# A minibinder's interface with a CaMKII association-domain protein

The starting design was a helical minibinder of 85 residues that rested its second and fourth helices against the target, a calcium/calmodulin-dependent protein kinase II (CaMKII) association-domain-containing protein. All structures were computer models, and effects on binding were predicted from them rather than measured.

Target sequence: MLCYNTYNLADYAATVHLFHLRRRDAMTETCQNPTIETYADTELACLAGAKAALYRWAATVATRDVDQVLALYAPDAILVPTLSNQVRDCDDSRRNYFENFLANDGLVCDIQLFKKRVSRKLGTVVVGGQYTFVFRDDGEQRVVPARFLFTFERIDQQWLITGHHSSIEA

Starting design: VSDEAVERAVGGSLEDIVDLLAKHADSPESIDIFRRVMEAMARRGYSEEDLVKIHEAFEAMLGYPPKELEEAARILEETLARMRQ

On binder helix 2, L14 and V18 lay against target L44, with V18 also reaching target A48, while A22 sat among target K51, A52 and Y55. The binder's acidic E15, D19 and D26 paired with basic target residues. From helix 4, A57, A60 and M61 met the same target helix. This design was the first reference, and each round edited the reference of the time and was compared with it.

## Helix 4 and the loop after helix 2

Round 1 made the edit H55Y in binder helix 4, where the histidine had no lasting contact with the target. The result was a predicted gain, and the variant became the reference. The tyrosine lay against target V16 and the binder shifted, so the benefit may have come from a more hydrophobic side chain or the altered seating, rather than from that one contact.

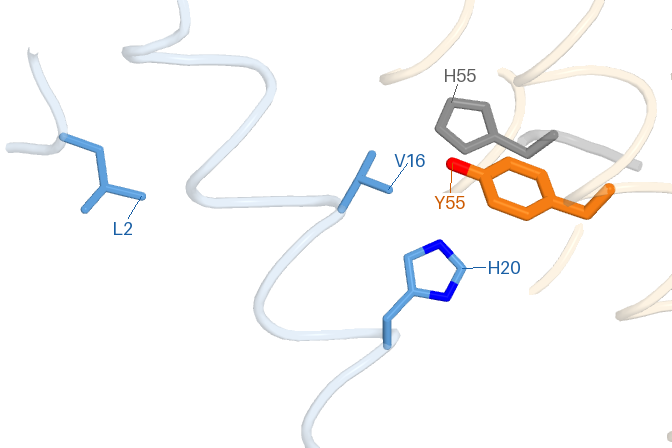
Binder edit H55Y, with the old side chain in gray, the new one in orange, and target L2, V16 and H20 in blue. Here and below, any dashes link polar atoms that lie close in one sampled model; the text follows the consensus of the predictions, so the two can differ.

Round 2 tested M61E/E77M. Binder M61 had covered target A48 and A52 and made a backbone hydrogen bond to target R56, while E77, on helix 5, had touched target F19. The variant was predicted to bind far more weakly and could not be placed reliably. Burying a charge against two alanines was a plausible cause, although the edits were not separated.

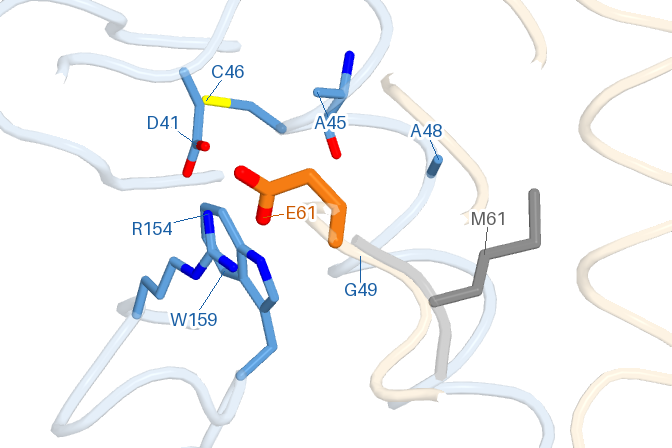
M61E, laid onto the earlier design's pose, near target A45, A48, G49 and W159.

In round 3, A60G removed the binder methyl group that rested on target A45. A predicted loss followed. The glycine only grazed target G49 and W159, and a new contact between binder Y55 and target F19 did not compensate. Glycine probably gave up both close packing and some helix stability.

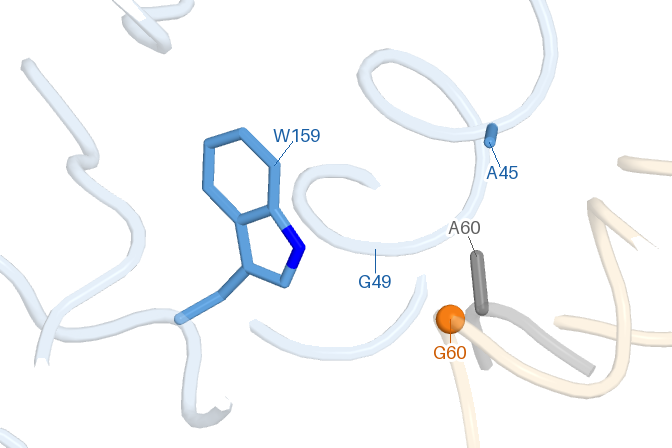
A60G beside target A45, G49 and W159.

Round 4 introduced A25K in the binder loop after helix 2, where alanine had just brushed target A52. Predicted binding was far worse, and no dependable arrangement of the complex emerged. A long, positive side chain may have been crowded there or repelled by nearby target R56.

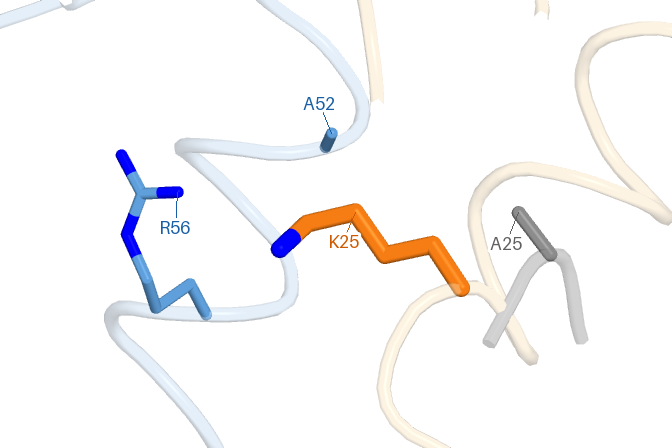
A25K with target A52 and R56.

Round 5 combined E56Q/A57L. Binder E56 had leaned on target H20 and hydrogen-bonded to it, and A57 in the reference lightly touched target L44, A45 and A48. The pair produced a large predicted loss. Q56 met target Y12 and L57 pressed against target L44 and A48, but the binder moved, separating its L14 and V18 from target L44 and its E15 from target L47. The leucine may have wedged helix 2 away, though it was not tested alone.

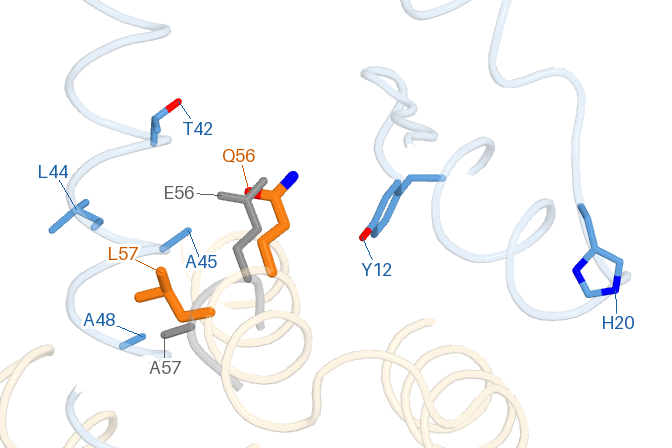
E56Q/A57L with target Y12, H20, L44 and A48.

## Helix 2 and its partners across the binding face

Round 6 applied E15Y/K23M. Binder E15 had lain against target L47 and formed salt bridges with target K51 and K116, while K23 had rested on target Y55. The variant was predicted to bind much worse, and its position was uncertain. Removing the charge that faced two lysines was a likely contributor, but either edit could have been responsible.

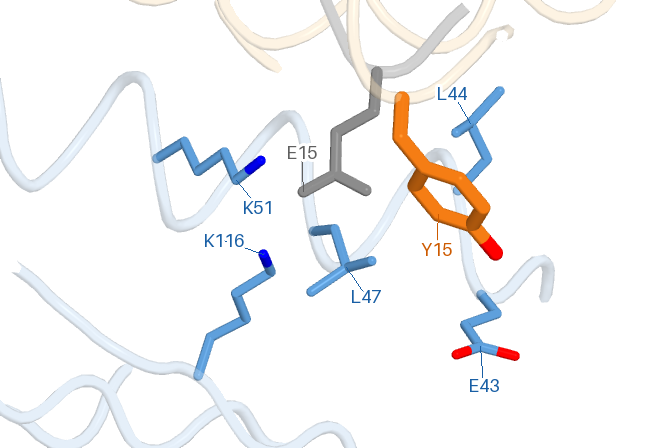
E15Y near target L47, K51 and K116.

In round 7, A22M/E77W enlarged both the binder alanine nestled among target K51, A52 and Y55 and the glutamate touching target F19. The predicted loss was large, with no trustworthy model of the complex. Methionine may have overfilled the alanine's space, although the tryptophan's share was unknown.

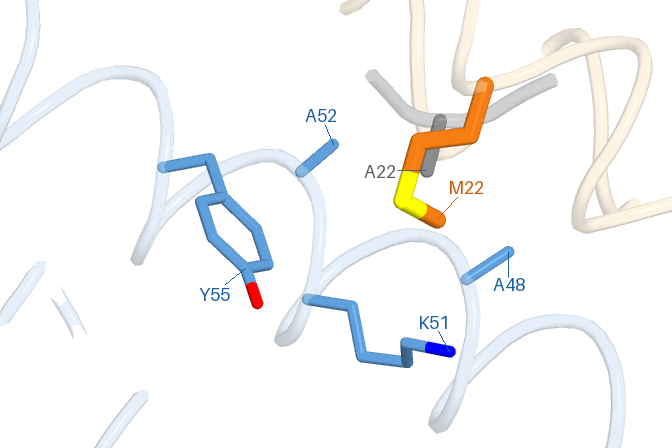
A22M among target A48, K51, A52 and Y55.

Round 8 tested E56D/Y64T, altering the binder's partner for target H20 and a loop tyrosine that contacted target L9 and Q157. Predicted binding was essentially unchanged, and the reference stayed. In a shifted complex, D56 skimmed target I36 and A45, and T64 still met target Q157. Either the lost contacts mattered little or the two edits offset each other.

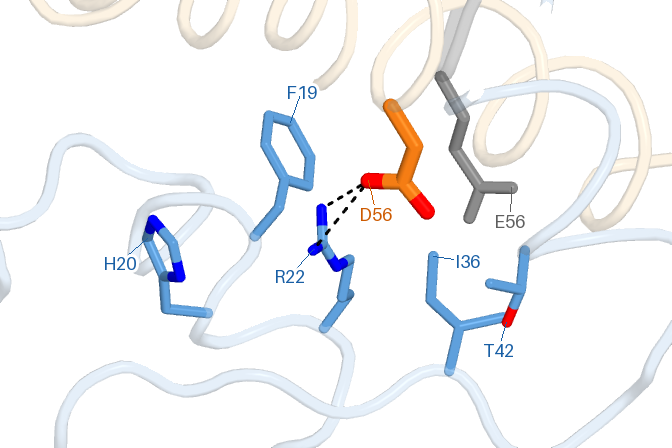
E56D with target F19, H20, R22 and I36.

Round 9 made the single edit A22Y, again at the binder alanine facing target K51, A52 and Y55. This variant was predicted to bind far more weakly and had no well-defined placement. Together with round 7, it suggested that the helices approached too closely here to admit a large side chain.

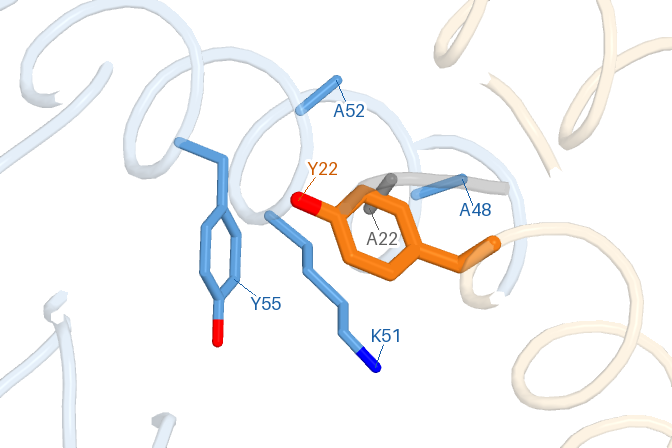
A22Y among target A48, K51, A52 and Y55.

In round 10, V18F replaced the binder valine lying on target L44 and A48. A large predicted loss resulted, leaving the binding geometry unresolved. Both side chains are hydrophobic, so the ring's size and shape were the probable difficulty.

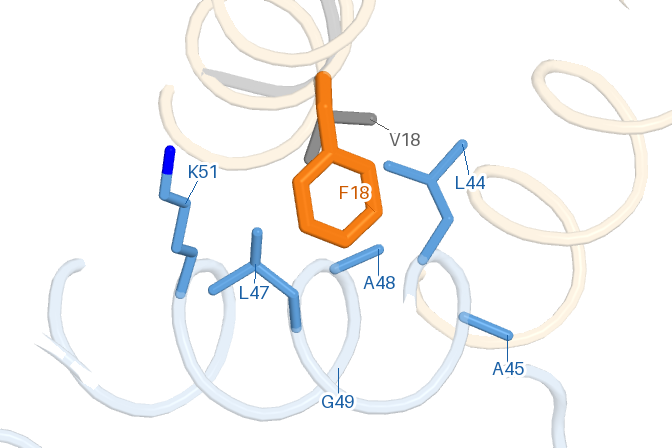
V18F, laid onto the earlier design's pose, beside target L44, L47 and A48.

Round 11 introduced D19L, where the binder aspartate had formed a salt bridge with target K51 and a hydrogen bond with target Y55. The design was predicted to bind much worse, and no reliable contacts could be assigned. Leucine can make neither interaction, and probably left both target groups without a polar partner.

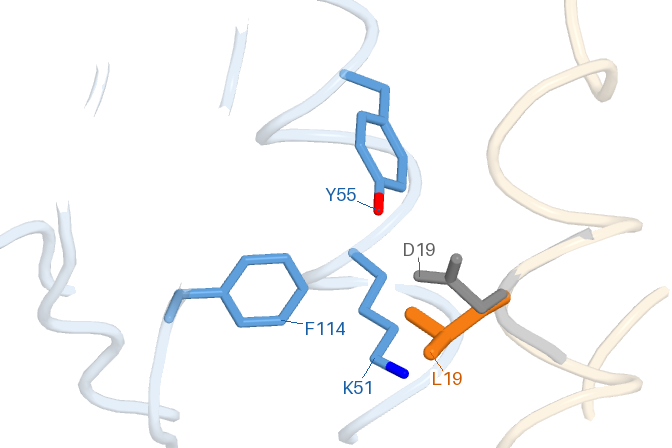
D19L, laid onto the earlier design's pose, with target K51, Y55 and F114.

Round 12 tested D19L/L69K, changing the same partner of target K51 and Y55 along with a binder helix 5 leucine that touched target Y12. Again the predicted loss was large and the complex poorly defined. Because D19L alone had sufficed for such a result, little could be inferred about L69K.

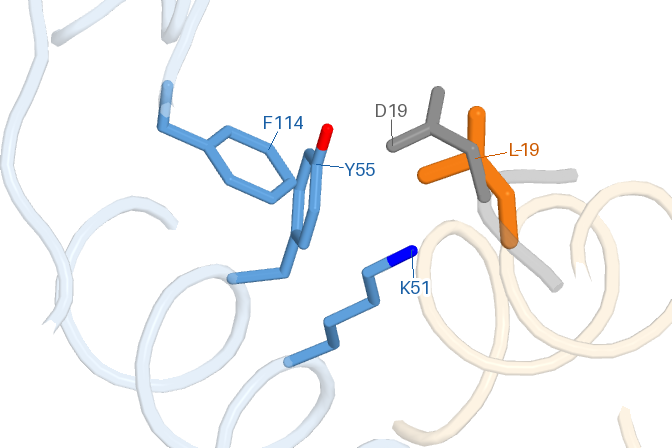
D19L near target K51, Y55 and F114.

In round 13, E15R/A60L reversed the binder charge beside target L47, K51 and K116 and enlarged the alanine on target A45. Binding was predicted to be far weaker, with no convincing fit to the target. Repulsion from the lysines and crowding at target A45 were both plausible and could not be told apart.

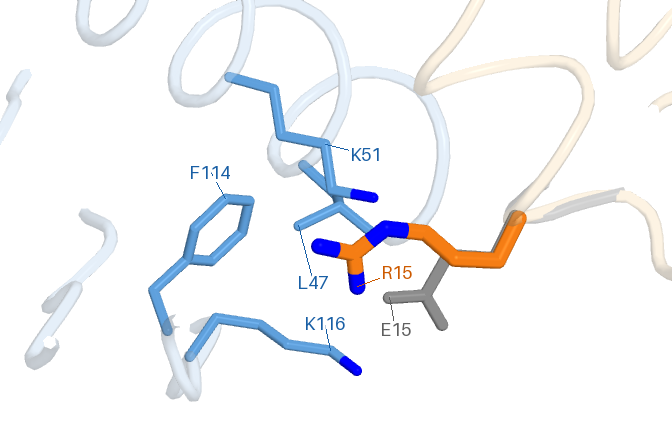
E15R, laid onto the earlier design's pose, with target L47, K51, F114 and K116.

## The rim along helices 4 and 5

Round 14 made the edit E77H at the binder glutamate resting on target F19. There was no appreciable predicted gain or loss, and the edit was not kept. The binder shifted and the histidine held no persistent contact, suggesting that the interaction with target F19 was dispensable.

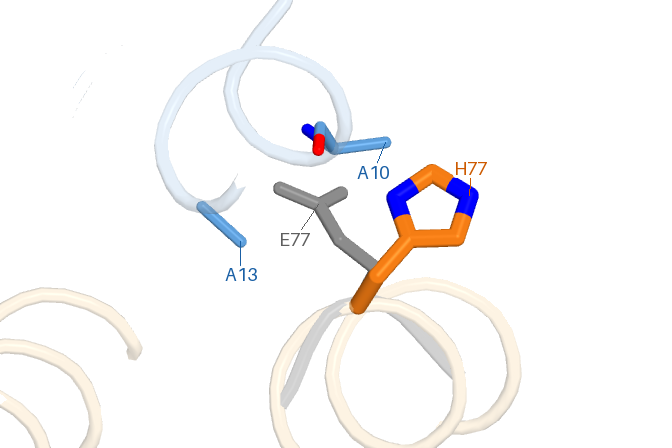
E77H, with the old binder laid onto the new pose, shown with target A10 and A13.

In round 15, Y55L replaced the binder tyrosine that touched target V16. The variant was predicted to bind about as well as the reference, which was retained. Leucine had no stable target partner in the shifted complex, so contact with target V16 did not by itself explain round 1.

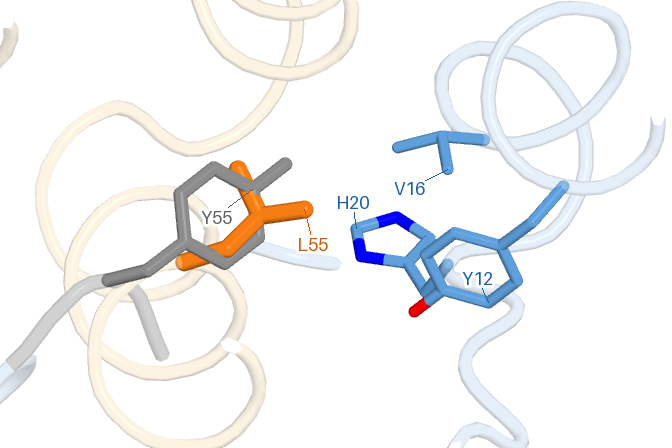
Binder Y55L with target Y12, V16 and H20.

Round 16 combined E56L/Y64T, removing the binder glutamate hydrogen-bonded to target H20 and the tyrosine against target L9 and Q157. This design was predicted to bind more tightly and became the reference. The binder moved, leaving L56 in faint contact with target A40 and A45, and T64 grazing target D156, Q157 and Q158. Such light contacts did not account for the result.

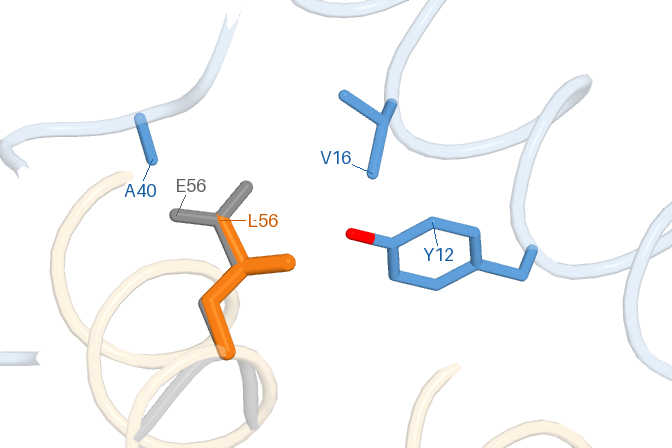
E56L, with the old binder laid onto the new pose, shown with target Y12, V16 and A40.

Round 17 applied L56E, returning the binder leucine near target A40 and A45 to glutamate while keeping T64. The outcome was a predicted loss, so leucine stayed. The glutamate, in a shifted complex, touched target H20 and formed a salt bridge with target R23. Those contacts may not have repaid the cost of drawing a charge out of water or reseating the binder. This comparison isolated leucine as preferable to glutamate when T64 was present.

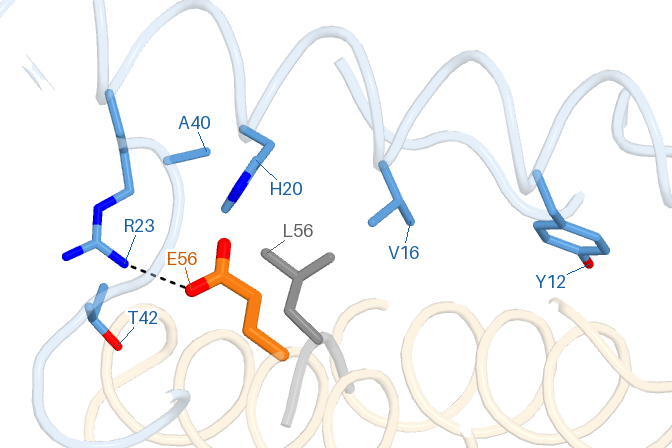
L56E with target H20, R23, A40 and T42.

## The interface as a whole

The best design overall came from round 16. It carried H55Y/E56L/Y64T, had a confidently modelled interface, and was predicted to bind better than the start.

Final design: VSDEAVERAVGGSLEDIVDLLAKHADSPESIDIFRRVMEAMARRGYSEEDLVKIYLAFEAMLGTPPKELEEAARILEETLARMRQ

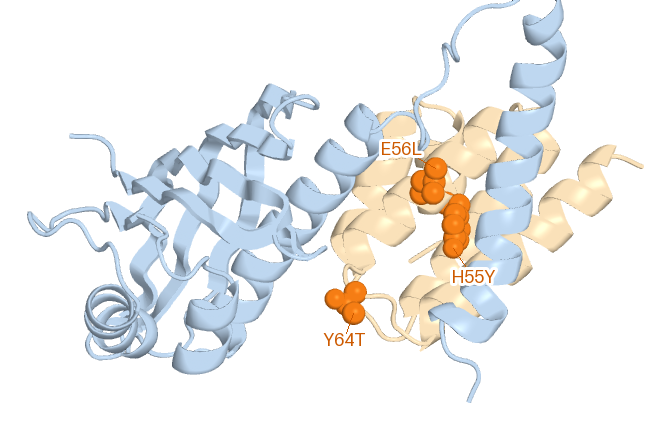
The final complex, with the target in pale blue, the binder in pale orange and the side chains of H55Y/E56L/Y64T as orange spheres.

The predictions favored a close, nonpolar fit along the target helix from L44 to R56, supplied by binder L14, V18, A22, A60 and M61. Beside it, they favored acidic residues facing the target's basic ones: in the final model, binder E15, D19 and D26 paired with target K116, K51 and R56, respectively. Single edits supported valine at binder position 18, aspartate at 19 and alanine at 22, 25 and 60. Support for E15 and M61 came only from paired edits, and L14 and D26 were never varied.

The predicted gains lay at the rim, where tyrosine or leucine suited binder position 55, leucine suited 56 alongside T64, and 77 tolerated histidine. The changes to avoid were bulk at binder positions 18 and 22, lysine at 25, glycine at 60 and a nonpolar replacement for D19. Less certainly, the predictions also disfavored losing the acid at 15, enlarging 57 or 60, and placing a charge at 61.